# A nanobody against a YqgQ family protein

The target is a YqgQ family protein from Bacillaceae: MKSFYDVQQVLKRFGTFIYTRSRETDIMMMEEELHELYNQKMIERETFLQGLLILKSELRQVKEKEGQ

The starting nanobody, numbered sequentially along its chain: QVQLVESGGGSVQAGGSLRLSCAASGYTDLIVAYGWFRQAPGKEREGVAALSTLDGDTYYADSVKGRFTVSLDNAKNTVYLQMNSLKPEDTALYYCAAGNSIFIADLSPRLVDYWGQGTQVTVSA

Computed backbone of the complex, before any changes:
């Protein structure tokens, strides 16, 4: 799992589709869903942590672009 | 359940240095960020510094950037705040914070899941 798209596909596999006008809002909702799936033991720890790292990287890019 | 215990606070003259420590214990596997917050009398609690456990990235409030350094010793589950070039306006109760959200890096207290009890830092002119 390497990209924001891959995180979206993991969530879609479990019936979750997140799309708003704000990438930051999408990241927040995707983080919440990753936590829920992990707490319910539906994804492995490695998948969960990789997903969070990808979301953190995307959030940083969103914040840097907005700060320009 | 996570417990956070701060230490290292005290009194120092302006221009001095202090190092705060925060020992984390309990179920720390889901902690994705640690942070330091502070609250001066009559003011709101404000974020000072944060560190991501996912990749070690660090974040600082503008008021402390270049003077404070946050770090983590993974082997000891201990977070440090090195405070250099201290000013009287740094006087506050300093809290260790931890959370399971990547958004703690925004230095927002509402996304903190666990707080310590605080350690006092007093900087005299």
């Amino acid at each position: 799992m390497k990209s924001f798209y891959d995180v979206q596909q993991v969530l879609k596999r479990f019936g979750t589709f997140i799309y708003t006008r704000s990438r930051e809002t999408d990241i927040m909702m995707m983080e919440e869903e990753l936590h829920e799936l992990y707490n319910q033991k539906m994804i492995e720890r490695e998948t969960f942590l990789q997903g969070l790292l990808i979301l953190k990287s995307e959030l940083r890019q969103v914040k840097e672009k907005e700060g320009q | 359940q996570v417990q956070l215990v701060e230490s290292g606070g005290g009194s120092v003259q302006a221009g001095g240095s202090l190092r705060l420590s925060c020992a984390a214990s309990g179920y720390t596997d889901l902690i994705v960020a640690y942070g330091w917050f502070r609250q001066a009398p009559g003011k709101e609690r404000e974020g000072v510094a944060a560190l991501s456990t996912l990749d070690g990235d660090t974040y600082y409030a503008d008021s402390v950037k270049g003077r404070f350094t946050v770090s983590l010793d993974n082997a000891k589950n201990t977070v440090y705040l090195q405070m250099n070039s201290l000013k009287p306006e740094d006087t506050a109760l300093y809290y260790c914070a931890a959370g399971n959200s990547i958004f703690i890096a925004d230095l927002s207290p509402r996304l903190v899941d666990y707080w310590g009890q605080g350690t006092q830092v007093t900087v005299s002119a």

All structures and effects on binding here are computed predictions, not measurements.

## CDR3 and its partner loops

The first step changes Ile102 to His and Asp106 to Leu, a variant predicted to be strongly affinity-lowering. No reliable pose emerges. In the parent, the best design so far, Ile102 packs against target Leu55, Lys56 and Leu59, while Asp106 forms a salt bridge with target Lys63. Polar histidine may suit that greasy patch poorly, and leucine cannot pair with a charge.

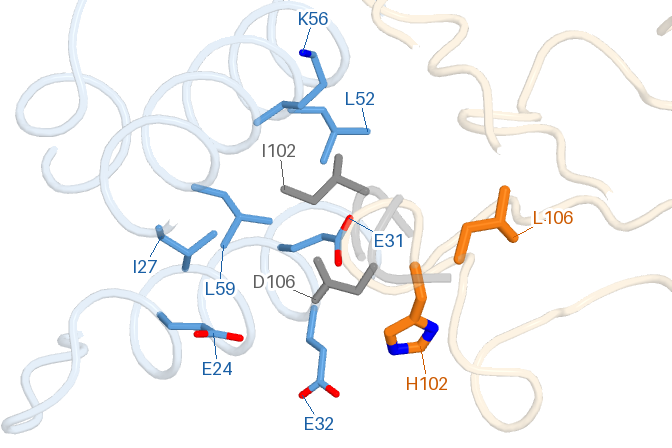
Ile102 to His and Asp106 to Leu, overlaid on the parent's pose near target Glu24, Glu31 and Leu59, with old side chains gray, new ones orange and target residues blue. Throughout, dashed lines are the polar contacts of just the one model drawn; the text counts only contacts that most of the models share.

Asp29 to Tyr with Asn100 to Ala brings a large predicted loss in complex formation. Asp29 in CDR1 only grazes target Arg45, whereas Asn100 rests against target His35 and makes a backbone hydrogen bond to it. Alanine offers less packing surface, but without a dependable pose the cause stays uncertain.

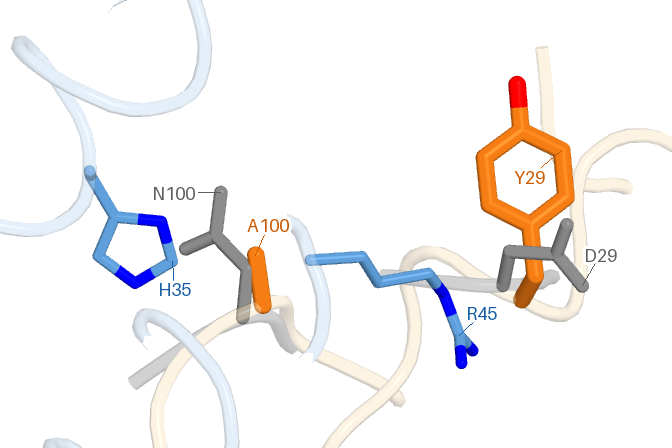
Asp29 to Tyr and Asn100 to Ala, overlaid on the parent's pose beside target Arg45 and His35.

Asn100 to Gln with Ser101 to Asp places the design far below the parent in predicted binding, its pose unresolved. Ser101 hydrogen-bonds to target Glu31, so aspartate would probably trade a donor for charge repulsion.

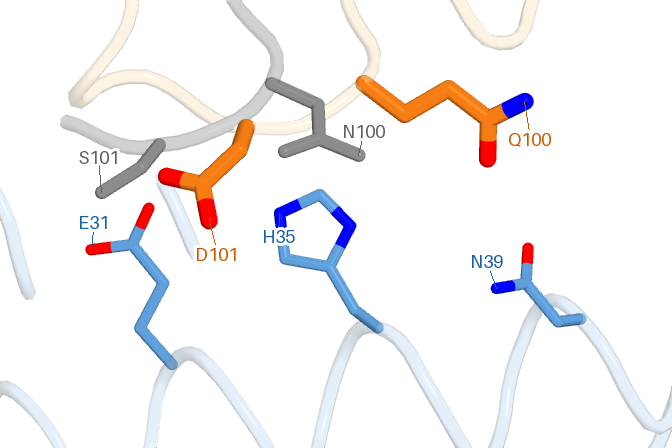
Asn100 to Gln and Ser101 to Asp, with target Glu31, His35 and Asn39.

## CDR2 and CDR3

With Leu54 to Trp and Asp55 to Gln, the binder's hold is expected to loosen greatly, and no clear pose is found. In CDR2, Leu54 lies against target Leu52 and Leu53, and Asp55 pairs with target Lys56. Tryptophan may crowd the leucines, while glutamine gives up the charge.

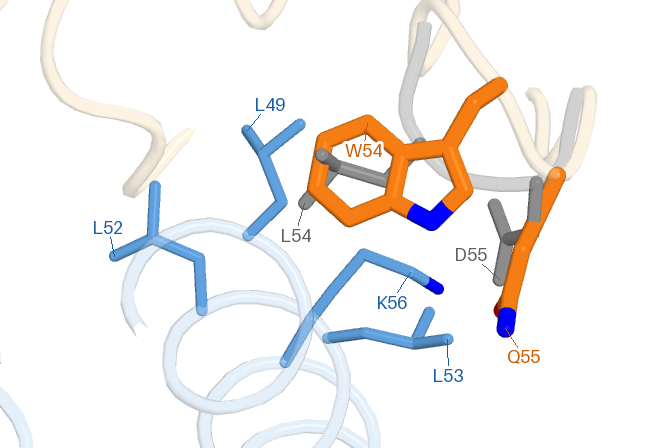
Leu54 to Trp and Asp55 to Gln, overlaid on the parent's pose near target Leu52, Leu53 and Lys56.

The variant combining Asp55 to Lys and Phe103 to Leu is predicted to bind far more weakly, without a trustworthy pose. Lysine would face the like charge of target Lys56. Leucine would probably cover less of the surface that Phe103 spans, formed by target Glu24, Ile27, Met28 and Leu59.

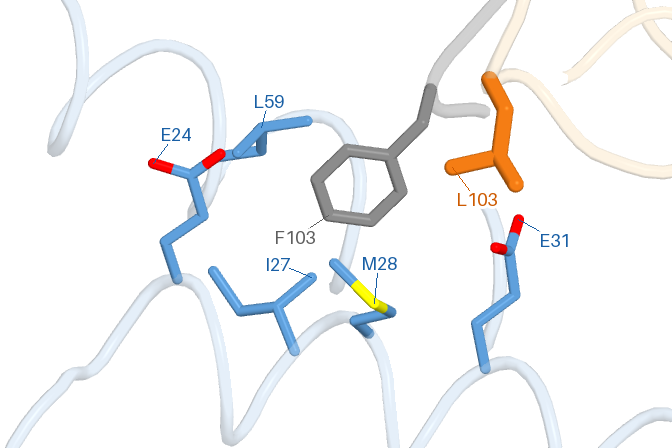
Phe103 to Leu, overlaid on the parent's pose among target Glu24, Ile27, Met28 and Leu59.

For Leu54 to Phe with Ser101 to Lys, the predicted consequence is a heavy loss, and the pose is again uncertain. Although lysine could in principle pair with target Glu31, it may be too long for serine's place, and a ring may fit the target's leucines poorly.

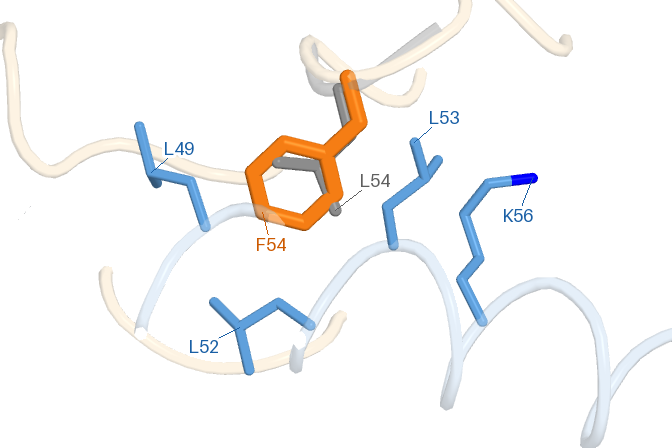
Leu54 to Phe, overlaid on the parent's pose beside target Leu52 and Leu53.

Ser101 to Asp with Phe103 to Ser falls far below the parent in the prediction and yields no convincing pose. It puts an acid beside target Glu31 and removes a large hydrophobic ring, and either could be responsible.

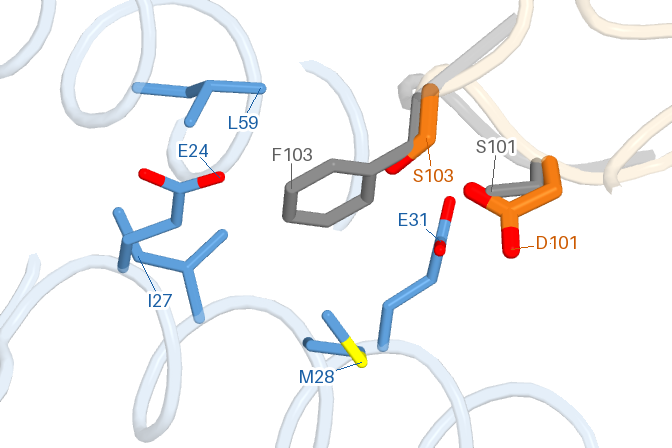
Ser101 to Asp and Phe103 to Ser, overlaid on the parent's pose near target Ile27, Met28 and Glu31.

## CDR1

Provided Leu30 to Asp and Ile31 to Val are present, the binder's hold is predicted to tighten. Position 30 exchanges packing against target Tyr38 for a salt bridge with target Arg45, while position 31 has no lasting contact before or after. The charge pair is a plausible cause, though it is not tested alone. This variant becomes the parent.

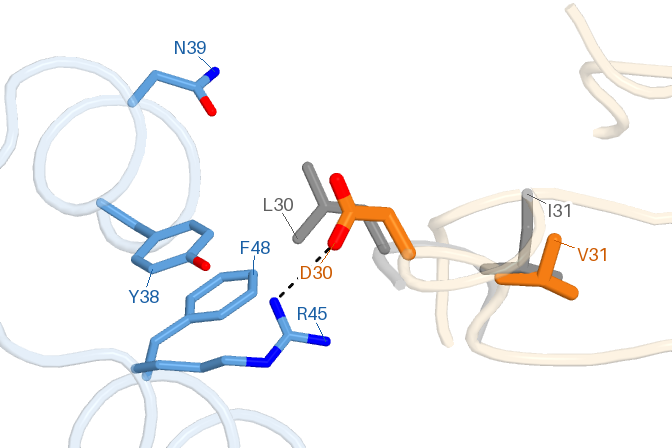
Leu30 to Asp and Ile31 to Val, with target Tyr38, Arg45 and Phe48.

## Around the target's Lys56 and Leu59

The variant with Tyr59 to Leu and Ile102 to Asn is modelled as strongly affinity-lowering, with no settled pose. The binder's Tyr59 hydrogen-bonds to target Lys56 and packs against target Arg60. Leucine lacks its hydroxyl, and asparagine brings a polar amide to Ile102's hydrophobic site.

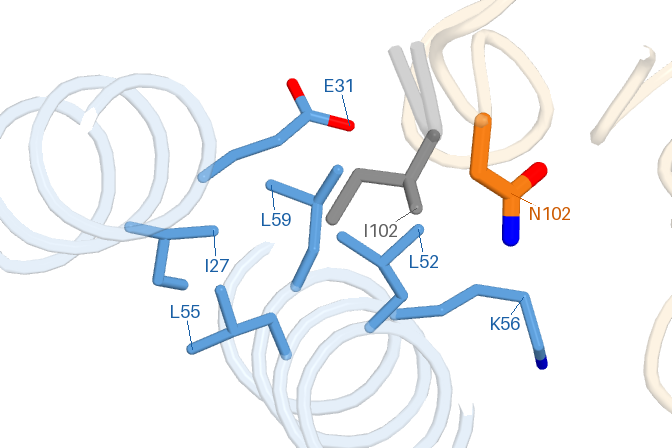
Ile102 to Asn, overlaid on the parent's pose near target Leu55, Lys56 and Leu59.

Asp55 to Trp, Ile102 to Tyr and Phe103 to Tyr together produce a large computed loss in binding. No credible pose remains. The charge that pairs with target Lys56 is gone, and all three side chains grow, possibly beyond the available room.

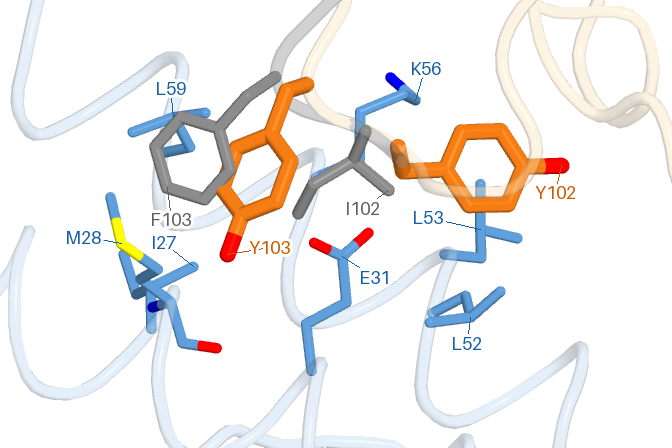
Ile102 to Tyr and Phe103 to Tyr, overlaid on the parent's pose near target Ile27, Met28, Lys56 and Leu59.

Asp29 to Phe, Thr58 to Gln and Phe103 to Trp place the design below the parent in predicted affinity. Phe29 adds packing against target Arg45, and position 58 still only brushes target Arg60. Trp103 gains a hydrogen bond to target Glu31 but leaves target Ile27. Nearby, Asn100 stops packing against target His35, and Ile102 exchanges target Leu59 for Leu52, suggesting that the larger ring unsettles the loop.

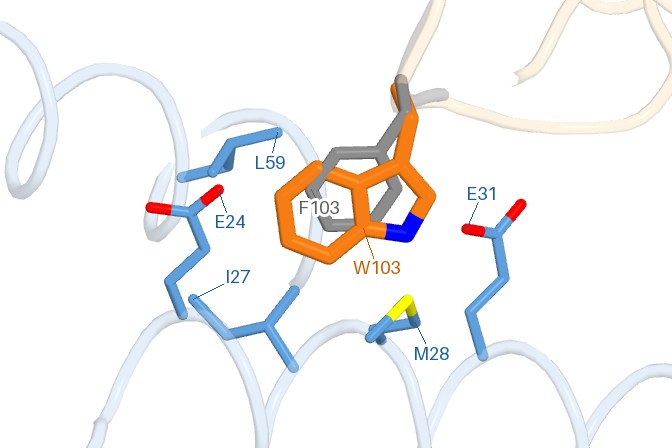
Phe103 to Trp, with target Glu24, Ile27, Met28, Glu31 and Leu59.

## The flanks of CDR3

With Ala105 to Ser and Asp113 to Asn, the grip on the target is expected to strengthen. Neither position has a persistent contact in the parent, and afterwards only Ser105 skims target Lys63. Elsewhere, Asp30 gains a hydrogen bond to target Tyr38, and Asp55 and Ile102 add packing while Tyr59 and Asp106 lose some. The benefit may be indirect. Both mutations are carried forward.

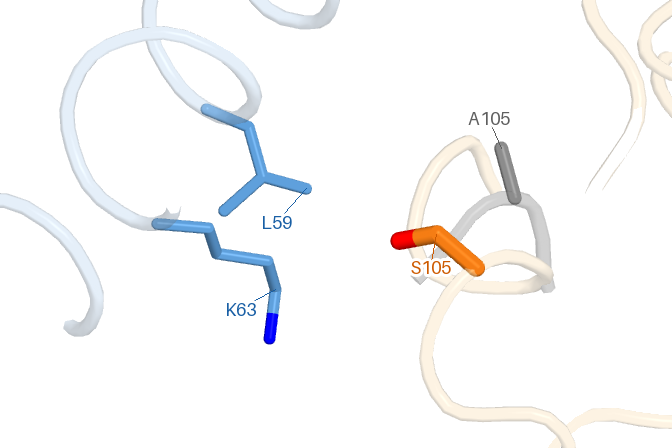
Ala105 to Ser, with target Leu59 and Lys63.

The variant with Gly99 to Ser, Asn100 to Arg and Leu107 to Phe is predicted to be affinity-enhancing. Arg100 keeps asparagine's backbone hydrogen bond and packing with target His35, while the other two positions make no steady contact. In CDR1, Asp29 now packs against target Arg45 and Asp30 against target Phe48, but Asp30 loses both its salt bridge and its hydrogen bond. These contacts do not readily explain the gain. The variant becomes the parent.

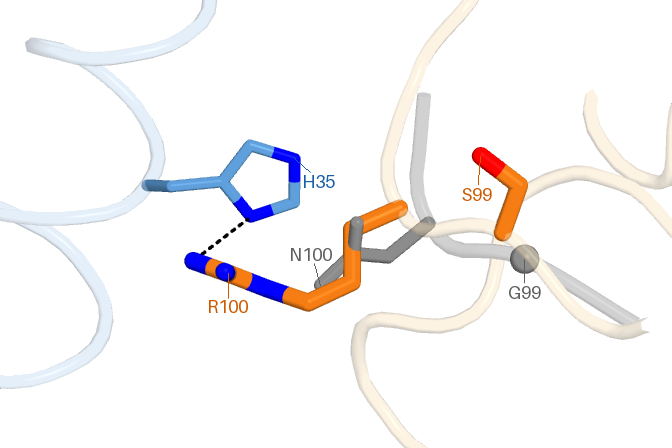
Gly99 to Ser and Asn100 to Arg, with target His35.

## The target's Leu52, Leu53 and Lys56

Tyr27 to Arg, Asp55 to Pro and Arg100 to Gln lead to a large predicted loss in complex formation. Position 27 gives up a faint contact with target Tyr38, and Gln100 retains the contacts with target His35. Pro55 loses the packing against target Leu53 and the salt bridge to target Lys56, to which the binder's Tyr59 also stops hydrogen-bonding. Disruption around this lysine seems the likeliest cause.

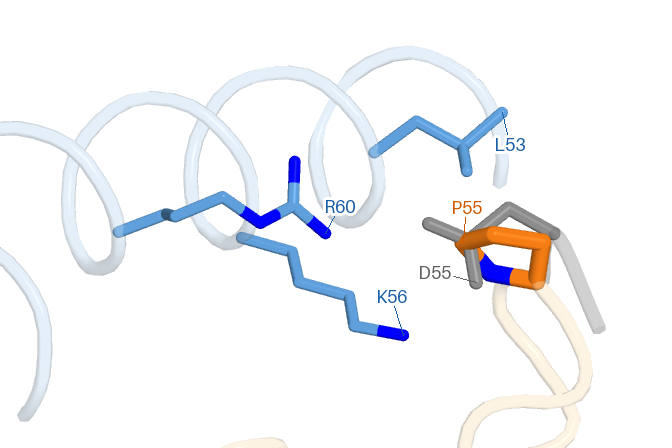
Asp55 to Pro, with target Leu53, Lys56 and Arg60.

Leu54 to Ile, Asp55 to Glu and Ser101 to Gln put predicted binding far below the parent's. Ile54 and Glu55 keep their predecessors' partners, but Gln101 packs against target Glu31 without serine's hydrogen bond. Tyr59 loses its bond to target Lys56, and Phe103 leaves target Glu24. New CDR1 hydrogen bonds apparently fail to compensate.

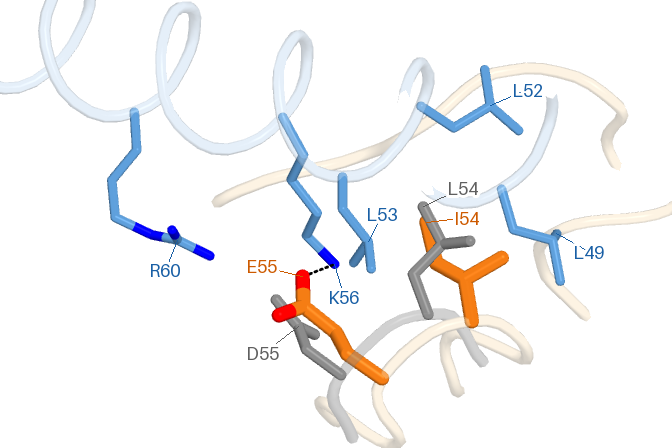
Leu54 to Ile and Asp55 to Glu, with target Leu52, Leu53 and Lys56.

Given Leu54 to Ile and Ile102 to Leu, the binder's hold is expected to slacken greatly. Ile54 still meets target Leu52 and Leu53, while Leu102 trades packing on target Leu59 for Glu31 and Leu52. CDR1 gains a hydrogen bond to target Tyr38 but loses packing on target Arg45 and Phe48. Both mutations only rearrange a side chain's branching, so exact shape appears to matter.

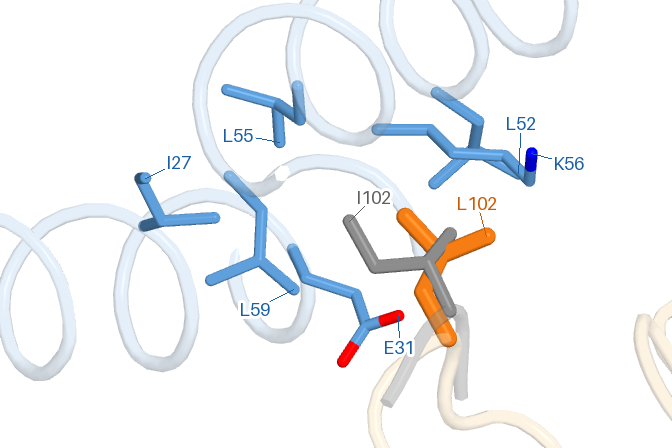
Ile102 to Leu, with target Glu31, Leu52, Leu55, Lys56 and Leu59.

## The whole interface

The best design carries Leu30 to Asp, Ile31 to Val, Gly99 to Ser, Asn100 to Arg, Ala105 to Ser, Leu107 to Phe and Asp113 to Asn. It is predicted to bind far better than the start, with a confidently modelled interface.

Its sequence is: QVQLVESGGGSVQAGGSLRLSCAASGYTDDVVAYGWFRQAPGKEREGVAALSTLDGDTYYADSVKGRFTVSLDNAKNTVYLQMNSLKPEDTALYYCAASRSIFISDFSPRLVNYWGQGTQVTVSA

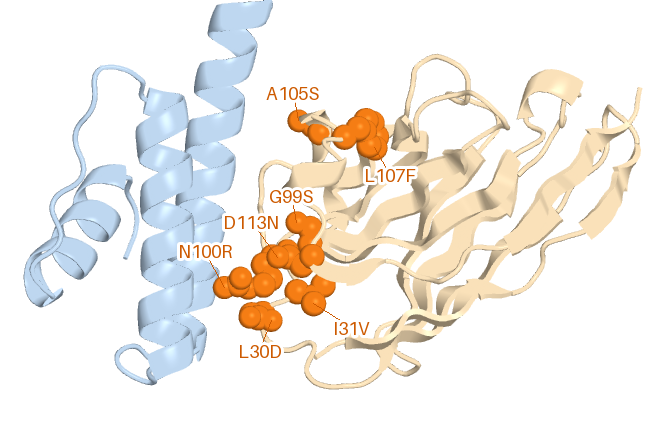
The final complex, with the target pale blue, the binder pale orange and side chains that differ from the start as orange spheres.

On this helical target, the predictions favor closely fitting hydrophobic side chains: Leu54 against target Leu52 and Leu53, Ile102 against target Leu55 and Leu59, and Phe103 across target Ile27, Met28 and Leu59. Around them, they favor acids facing bases, with Asp55 and Asp57 at target Lys56, Asp57 also at target Arg60, and Asp106 at target Lys63. The hydroxyls of the binder's Tyr59 and Ser101 suit target Lys56 and Glu31 respectively, and Arg100 lies against target His35.

The predictions discourage like charges facing target Glu31 or Lys56, and changes of size, branching or polarity at binder positions 54, 55 and 101 to 103. Every variant altered there fares worse, although no mutation is tested alone. What they favor is keeping that core intact and varying the binder's periphery, at positions 30 and 31 and along the flanks of CDR3.